# Tuning a minibinder against a Novosphingobium AIG2-like protein

The target was the gamma-glutamylcyclotransferase AIG2-like domain-containing protein from Novosphingobium.

Target sequence, possibly a single domain: MNAPRRFFFYGTLLAGMETALTRRIHAHLRVLGPAQVRGRLVAICDPDGWYPALLPGEGRVIGMLYAARPSFTRATLGELDAYEGCSSRTHGAGEYRRAAIGARLDDGRCRAAQAYRYARPLPRGSLELPGGDFARWLVDTGASSFRQA

Starting minibinder: MTLDEFKKFLDDVVNLRVSEETVEKRIAELKQLVEDAKKDPEARKKLKEHLGLFKFFDVEGLDLESEVDFMEDYIEFLEDLLEEIKKENAEQ

Predicted starting complex, target first:
Amino acid sequence: MNAPRRFFFYGTLLAGMETALTRRIHAHLRVLGPAQVRGRLVAICDPDGWYPALLPGEGRVIGMLYAARPSFTRATLGELDAYEGCSSRTHGAGEYRRAAIGARLDDGRCRAAQAYRYARPLPRGSLELPGGDFARWLVDTGASSFRQA
Amino acid sequence: MTLDEFKKFLDDVVNLRVSEETVEKRIAELKQLVEDAKKDPEARKKLKEHLGLFKFFDVEGLDLESEVDFMEDYIEFLEDLLEEIKKENAEQ
């Protein structure tokens, strides 16, 4: 068995944001724990709901670190890449880029992982999230996340 | 290496667009750097410099044990991607 690949998610793919697609992707992942990365978090407003963008910056962005299960294949990665591309009105035409990052777990351990960082100029109406926590922001504000057509 | 060169390498390796030889060489270099950093303060400076190339990773305040732990994890990350590259090349 290959060493598991790791992913850091900080947005709509987190556990608890349930669609048929996200449930299918999560079936191939195992939770390692809460984690954070260095960066700046922005909420992008779309007619179908809000979605987060990870950008360079001095802050902290809160999310969850996952390990790929043995059932995670290149086909699974393709679905994940398509999902992250379909989180925008441009259908993944380069809005996010999958990249290697370093994440800190709550116990202080640091791990290499892959994350989807925002790769375009921010749209007008984007909102800075200085707390770095998209899921918490949704709860606190009652905003709808992008996952509804 | 420059930040731009590092970003390109990481982009290429996560997308399996780099030769086996290039990744093997990088892994060997990193393994040597980690071993040297345990004994030599100048090598530790090089280790810290390499960690600083990770744009979305806060390296401030890490002690040597944590620096080594992350670098060993990063080496394993590259070894996993190397195995995927080998699989693709064997299928051609």

All structures and binding effects described here were computed rather than measured.

## Step 1: Lys55 to Glu and Asp80 to Glu

Changing binder Lys55 to Glu and Asp80 to Glu was predicted to be beneficial, and the result became the reference, the design on which further changes were made and judged. In a binder loop, Lys55 had only grazed target Arg38, whereas Glu55 formed a salt bridge with target Arg117. In helix 4, position 80 traded a salt bridge with target Arg5 for packing against Ala3. An acid plausibly suited the arginines around the loop better than lysine did, but neither change was tested alone.

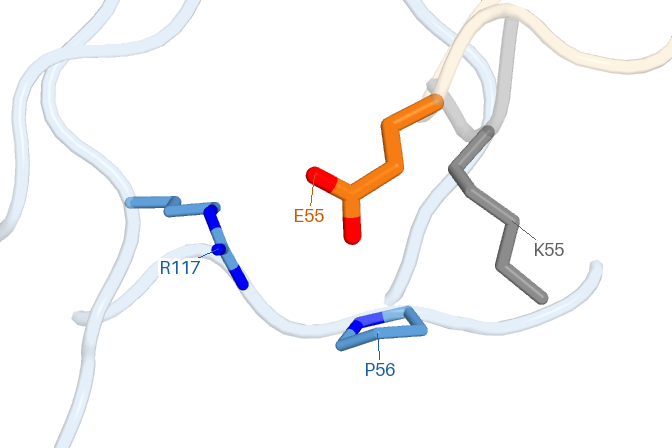
Lys55 to Glu, with the old side chain in gray, the new one in orange, and target Pro56 and Arg117 in blue. Each close-up shows one of several predicted models, with close polar atoms joined by dashes; only those that persist from model to model count as bonds in the text.

## Step 2: Glu88 to Asp

Glu88 to Asp, in binder helix 4, was predicted to be neutral, so the reference stood. Both acids formed a salt bridge with target Arg74, suggesting that this pairing tolerated a shorter side chain.

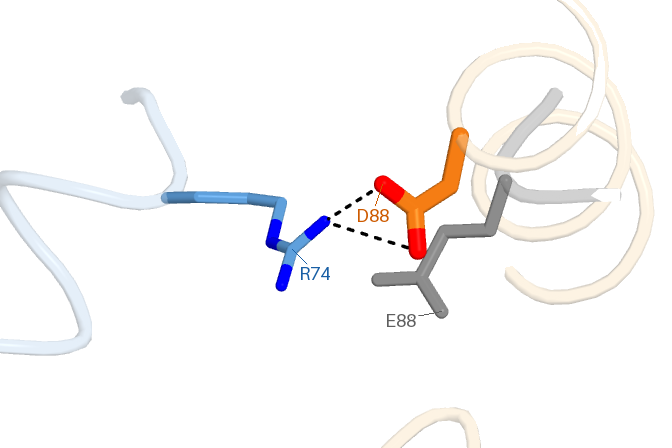
Glu88 to Asp beside target Arg74.

## Step 3: Asp11 to Leu

Computed binding held level with Asp11 to Leu in binder helix 1, and the change was dropped. Aspartate had rested against target Arg97, while leucine found no lasting partner. The binder shifted, and its Val14 exchanged a backbone hydrogen bond to target Arg98 for one to Arg5. Gains and losses may have balanced.

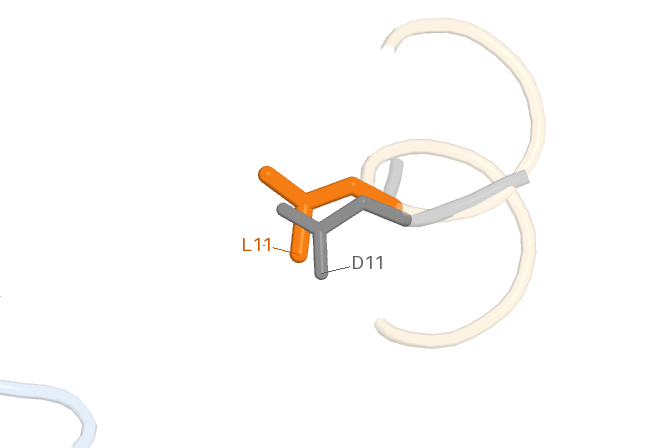
Asp11 to Leu, with the old binder superimposed on the new pose.

## Step 4: Phe70 to Leu

Phe70 to Leu, in binder helix 4, had a strongly negative predicted effect and was discarded. Leucine still met target Cys110, Arg111 and Ala112 but no longer reached Gly102. Binder Val14 and Asn15 also lost their hydrogen bonds to target Arg98. The broad ring probably filled this site in a way that a smaller hydrophobic group could not.

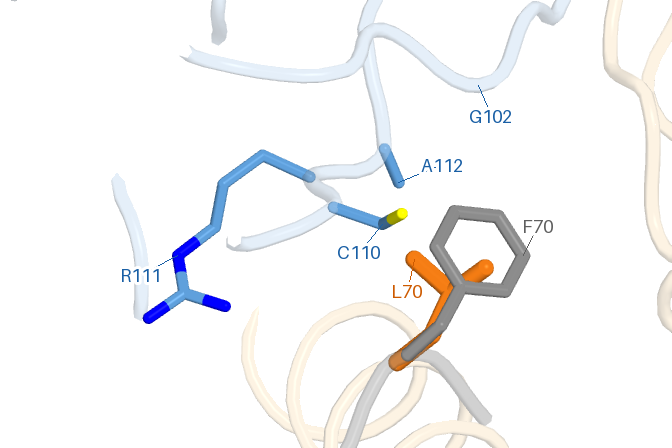
Phe70 to Leu among target Gly102, Cys110, Arg111 and Ala112.

## Step 5: Gly61 to Gln

The binder loop change Gly61 to Gln left computed binding about the same and was not kept. Neither residue engaged the target consistently. Nearby, binder Asp58 gained a salt bridge with target Arg38, perhaps offsetting the contacts that binder Glu60 and Leu62 lost with target Arg104.

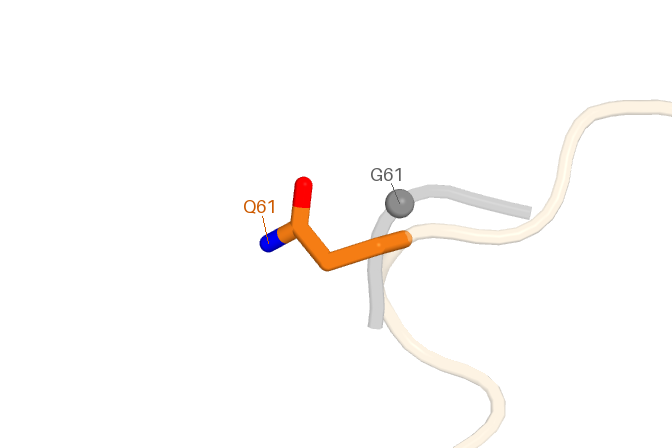
Gly61 to Gln in close-up.

## Step 6: Phe57 to Asp

With Phe57 to Asp in the same loop, computed binding went down sharply, and phenylalanine was retained. The ring had lain against target Gly102 and Cys110. Aspartate instead formed salt bridges with target Arg38 and Arg60, while binder Glu55 lost its bridge to target Arg117 and binder Phe56 lost its backbone pairing with target Arg38. The new charge pairs apparently could not make up for the lost packing and rearranged loop contacts.

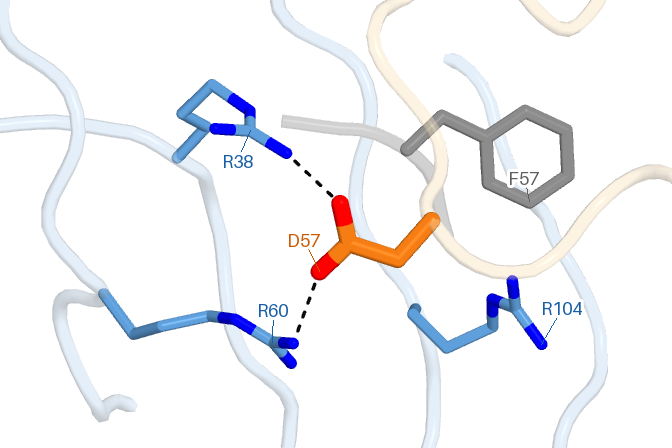
Phe57 to Asp with target Arg38, Arg60 and Arg104, the old binder overlaid on the new pose.

## Step 7: His50 to Tyr

For His50 to Tyr, in binder helix 3, the predicted effect was positive, and this design became the reference. Neither side chain made persistent contact with the target. Binder Val14 gained a backbone hydrogen bond to target Arg5, but the contacts did not clearly explain the improvement.

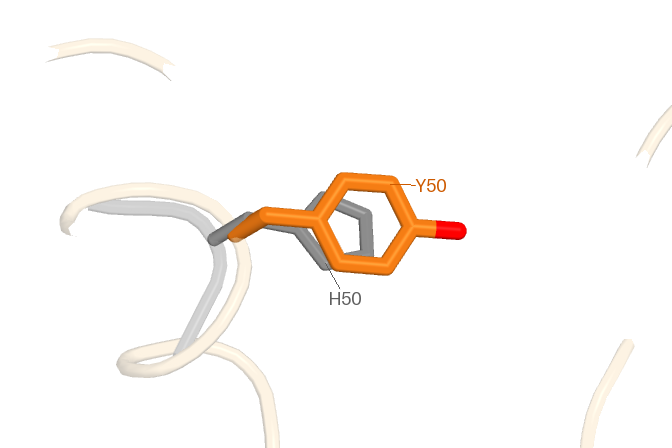
A close view of His50 to Tyr.

## Step 8: Arg44 to Phe and Phe77 to Ala

Arg44 to Phe in binder helix 3, together with Phe77 to Ala in helix 4, was predicted to be highly deleterious. Both were discarded. Position 44 had no stable target partner before or after. Phe77 had covered target Ala100, Ala112, Ala113 and Gln114, and alanine kept none of these contacts. The binder also moved, losing contacts from helix 1. Removal of the large ring was the likelier cause, although the paired change left this unproven.

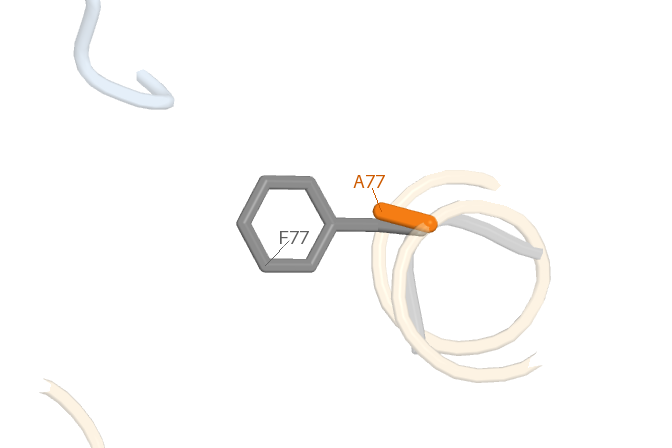
Phe77 to Ala, with the earlier binder aligned to the new pose.

## Step 9: Val59 to Lys

Val59 to Lys, in the binder loop, had essentially no predicted effect and was not adopted. Valine had only brushed target Arg104. Lysine brought a positive charge near target Arg38, and binder Glu55 lost its salt bridge to target Arg117. New contacts, including a bridge from binder Asp11 to that same Arg117, may have compensated.

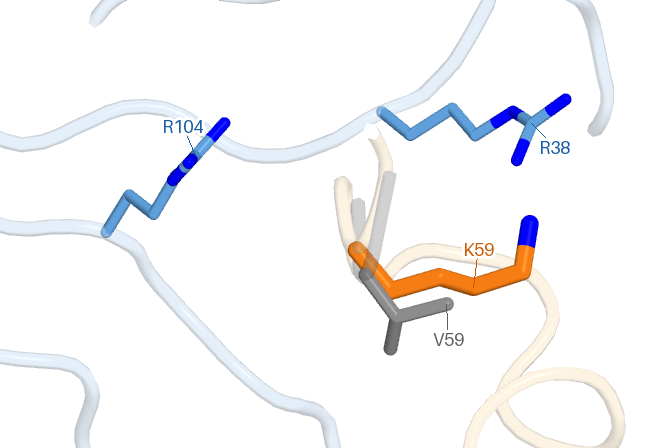
Val59 to Lys near target Arg38 and Arg104.

## Step 10: Phe56 to Lys and Glu83 to Asn

Combining the binder changes Phe56 to Lys and Glu83 to Asn sent computed binding far down, so the reference stayed. From the loop, Phe56 had nestled among target Val37, Arg38, Leu54, Leu55, Pro56, Ile101 and Arg117. Lysine merely skimmed target Ile101 and Gly102. Position 83, in helix 4, made only glancing contact with target Asn2 in either form. A charged chain in place of a ring at a largely hydrophobic site was the probable cause, though it was not isolated.

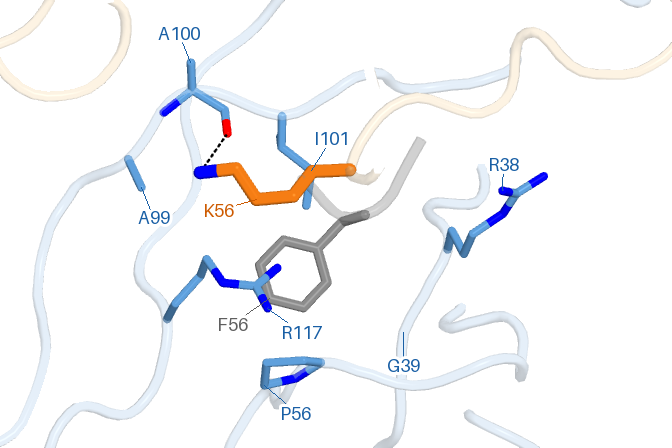
Phe56 to Lys amid target residues including Arg38, Pro56, Ile101 and Arg117.

## Step 11: Glu79 to Ser

Glu79 to Ser, in binder helix 4, was neutral in the prediction and was left out. Glutamate had been in marginal contact with target Met1 and Asn2, and serine had no regular partner. Loop contacts changed as well, but position 79 itself seemed to contribute little.

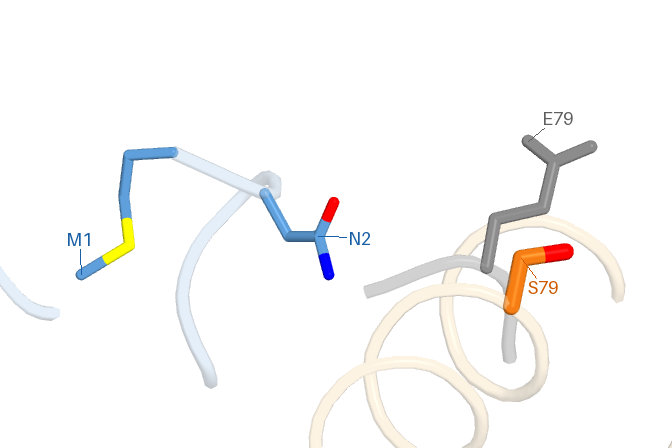
Glu79 to Ser with target Met1 and Asn2.

## Step 12: Phe77 to Tyr

Computed binding went up with Phe77 to Tyr in binder helix 4, giving a new reference. The ring left target Ala100, Ala112, Ala113 and Gln114 and settled against Arg5. Meanwhile, binder Val14 gained packing against target Arg98, Ala99 and Ala100, although some other helix 1 contacts disappeared. Unlike alanine, tyrosine preserved aromatic bulk, and its more polar ring may have suited a place beside arginine.

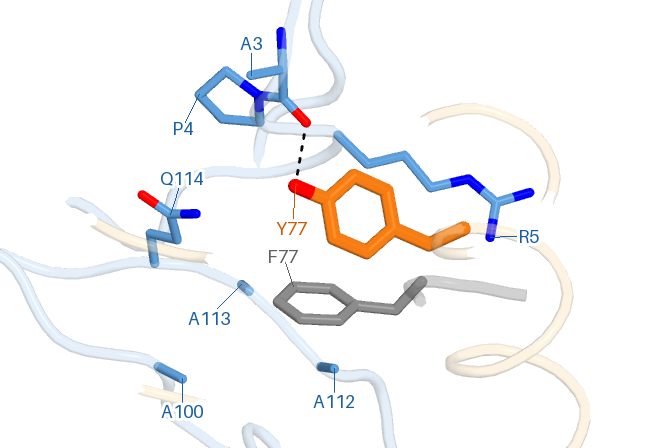
Phe77 to Tyr with target residues including Arg5, Ala100, Ala112, Ala113 and Gln114.

## Step 13: Phe56 to His and Glu84 to Gln

Together, the binder changes Phe56 to His and Glu84 to Gln were predicted to be neutral, and neither was carried forward. Histidine kept the loop against target Val37, Arg38, Leu54 and Leu55. It lost Pro56, Ile101 and Arg117 but added a hydrogen bond to the backbone of target Arg38. In helix 4, Gln84 touched target Asn2 as well as Met1. The contrast with lysine suggested that a flat ring mattered at position 56.

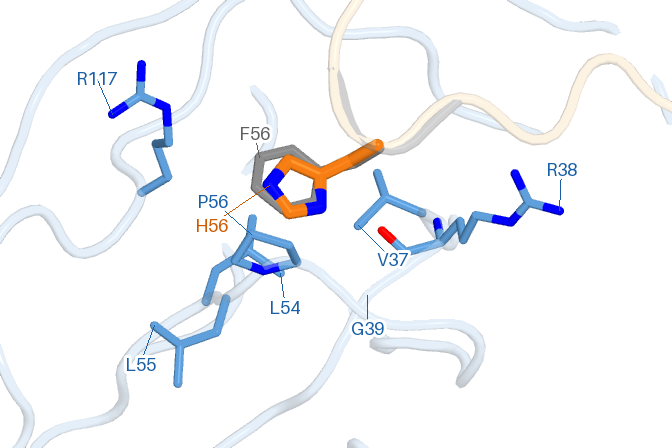
Phe56 to His with target residues including Val37, Arg38, Leu54 and Leu55.

## Step 14: Glu84 to Gln

On its own, binder Glu84 to Gln made no appreciable difference to computed binding, and the reference was unchanged. Glutamate had leaned on target Met1, while glutamine hydrogen-bonded to the backbone of Met1 and Asn2. Chain ends are often flexible, which may explain why these bonds added little.

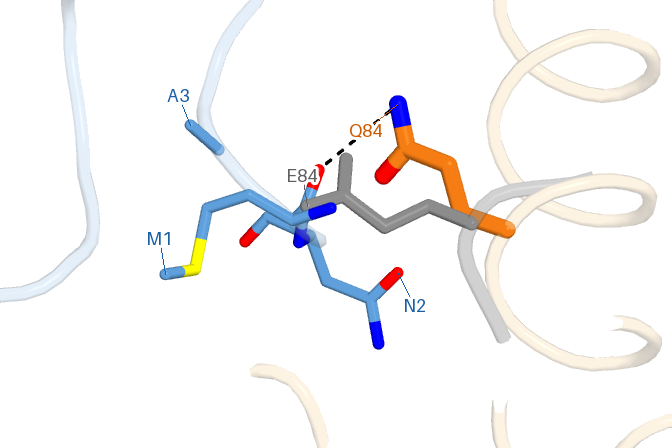
Glu84 to Gln beside target Met1, Asn2 and Ala3.

## Step 15: Asp73 to Tyr

Asp73 to Tyr, in binder helix 4, was predicted to be strongly deleterious and was rejected. Aspartate had formed salt bridges with target Arg5, Arg6 and Arg111. Tyrosine replaced them with packing against target Ala112 and Ala113 and a hydrogen bond to the Arg6 backbone. The binder shifted, and its Val14 came away from target Arg98 and Ala99. The small acid had probably anchored the helix in this arginine cluster.

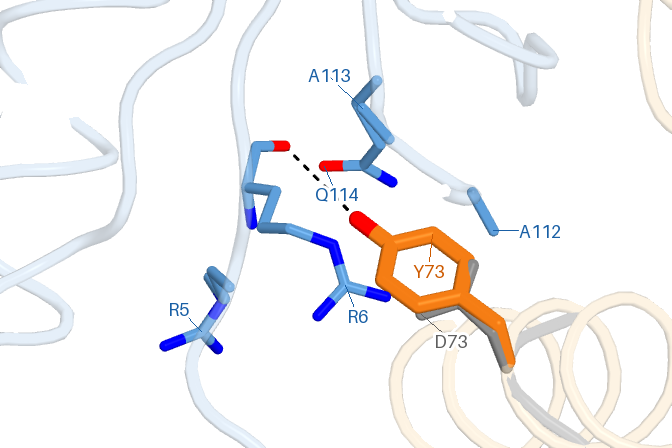
Asp73 to Tyr with target Arg5, Arg6, Ala112, Ala113 and Gln114, the old binder overlaid on the new pose.

## What the predictions favored

The best design came from step 12. It carried Lys55 to Glu, Asp80 to Glu, His50 to Tyr and Phe77 to Tyr. Its predicted binding was far better than that of the starting design, and its interface was modelled with confidence.

Final minibinder: MTLDEFKKFLDDVVNLRVSEETVEKRIAELKQLVEDAKKDPEARKKLKEYLGLFEFFDVEGLDLESEVDFMEDYIEYLEELLEEIKKENAEQ

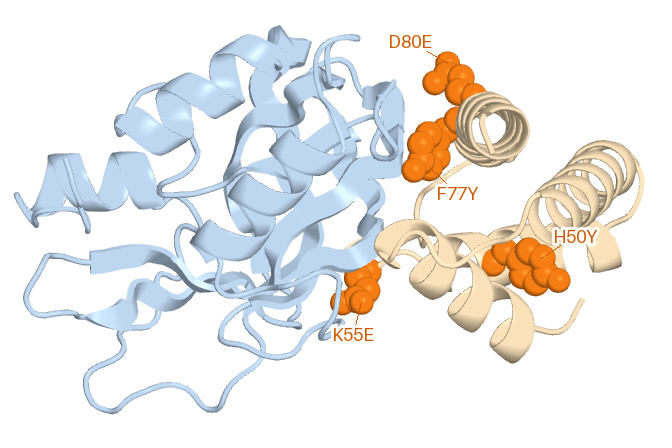
The final complex, with the target in pale blue, the binder in pale orange and the side chains that differ from the start as orange spheres.

The predictions favored a binder that met this arginine-rich target with acids and aromatic rings. Among the acids, binder Asp73 had the clearest support, bridging target Arg5, Arg6 and Arg111. In the final model, binder Glu55 paired with target Arg97 and Arg117, and binder Glu80 with target Arg5, though these were only tested together. Either acid served at binder position 88.

Phenylalanine was preferred at binder positions 57 and 70, against target Gly102 and Cys110. Binder position 56 accepted phenylalanine or histidine beside target Val37, Leu54 and Leu55. Tyrosine did best at binder position 77, next to target Arg5, and also helped at position 50 for no evident reason. Binder Val14, which was never varied, supplied packing along target Arg98 to Ala100.

The predictions argued against replacing the interface rings with aliphatic or charged side chains, even where new salt bridges formed, and against putting a bulky neutral residue in place of binder Asp73.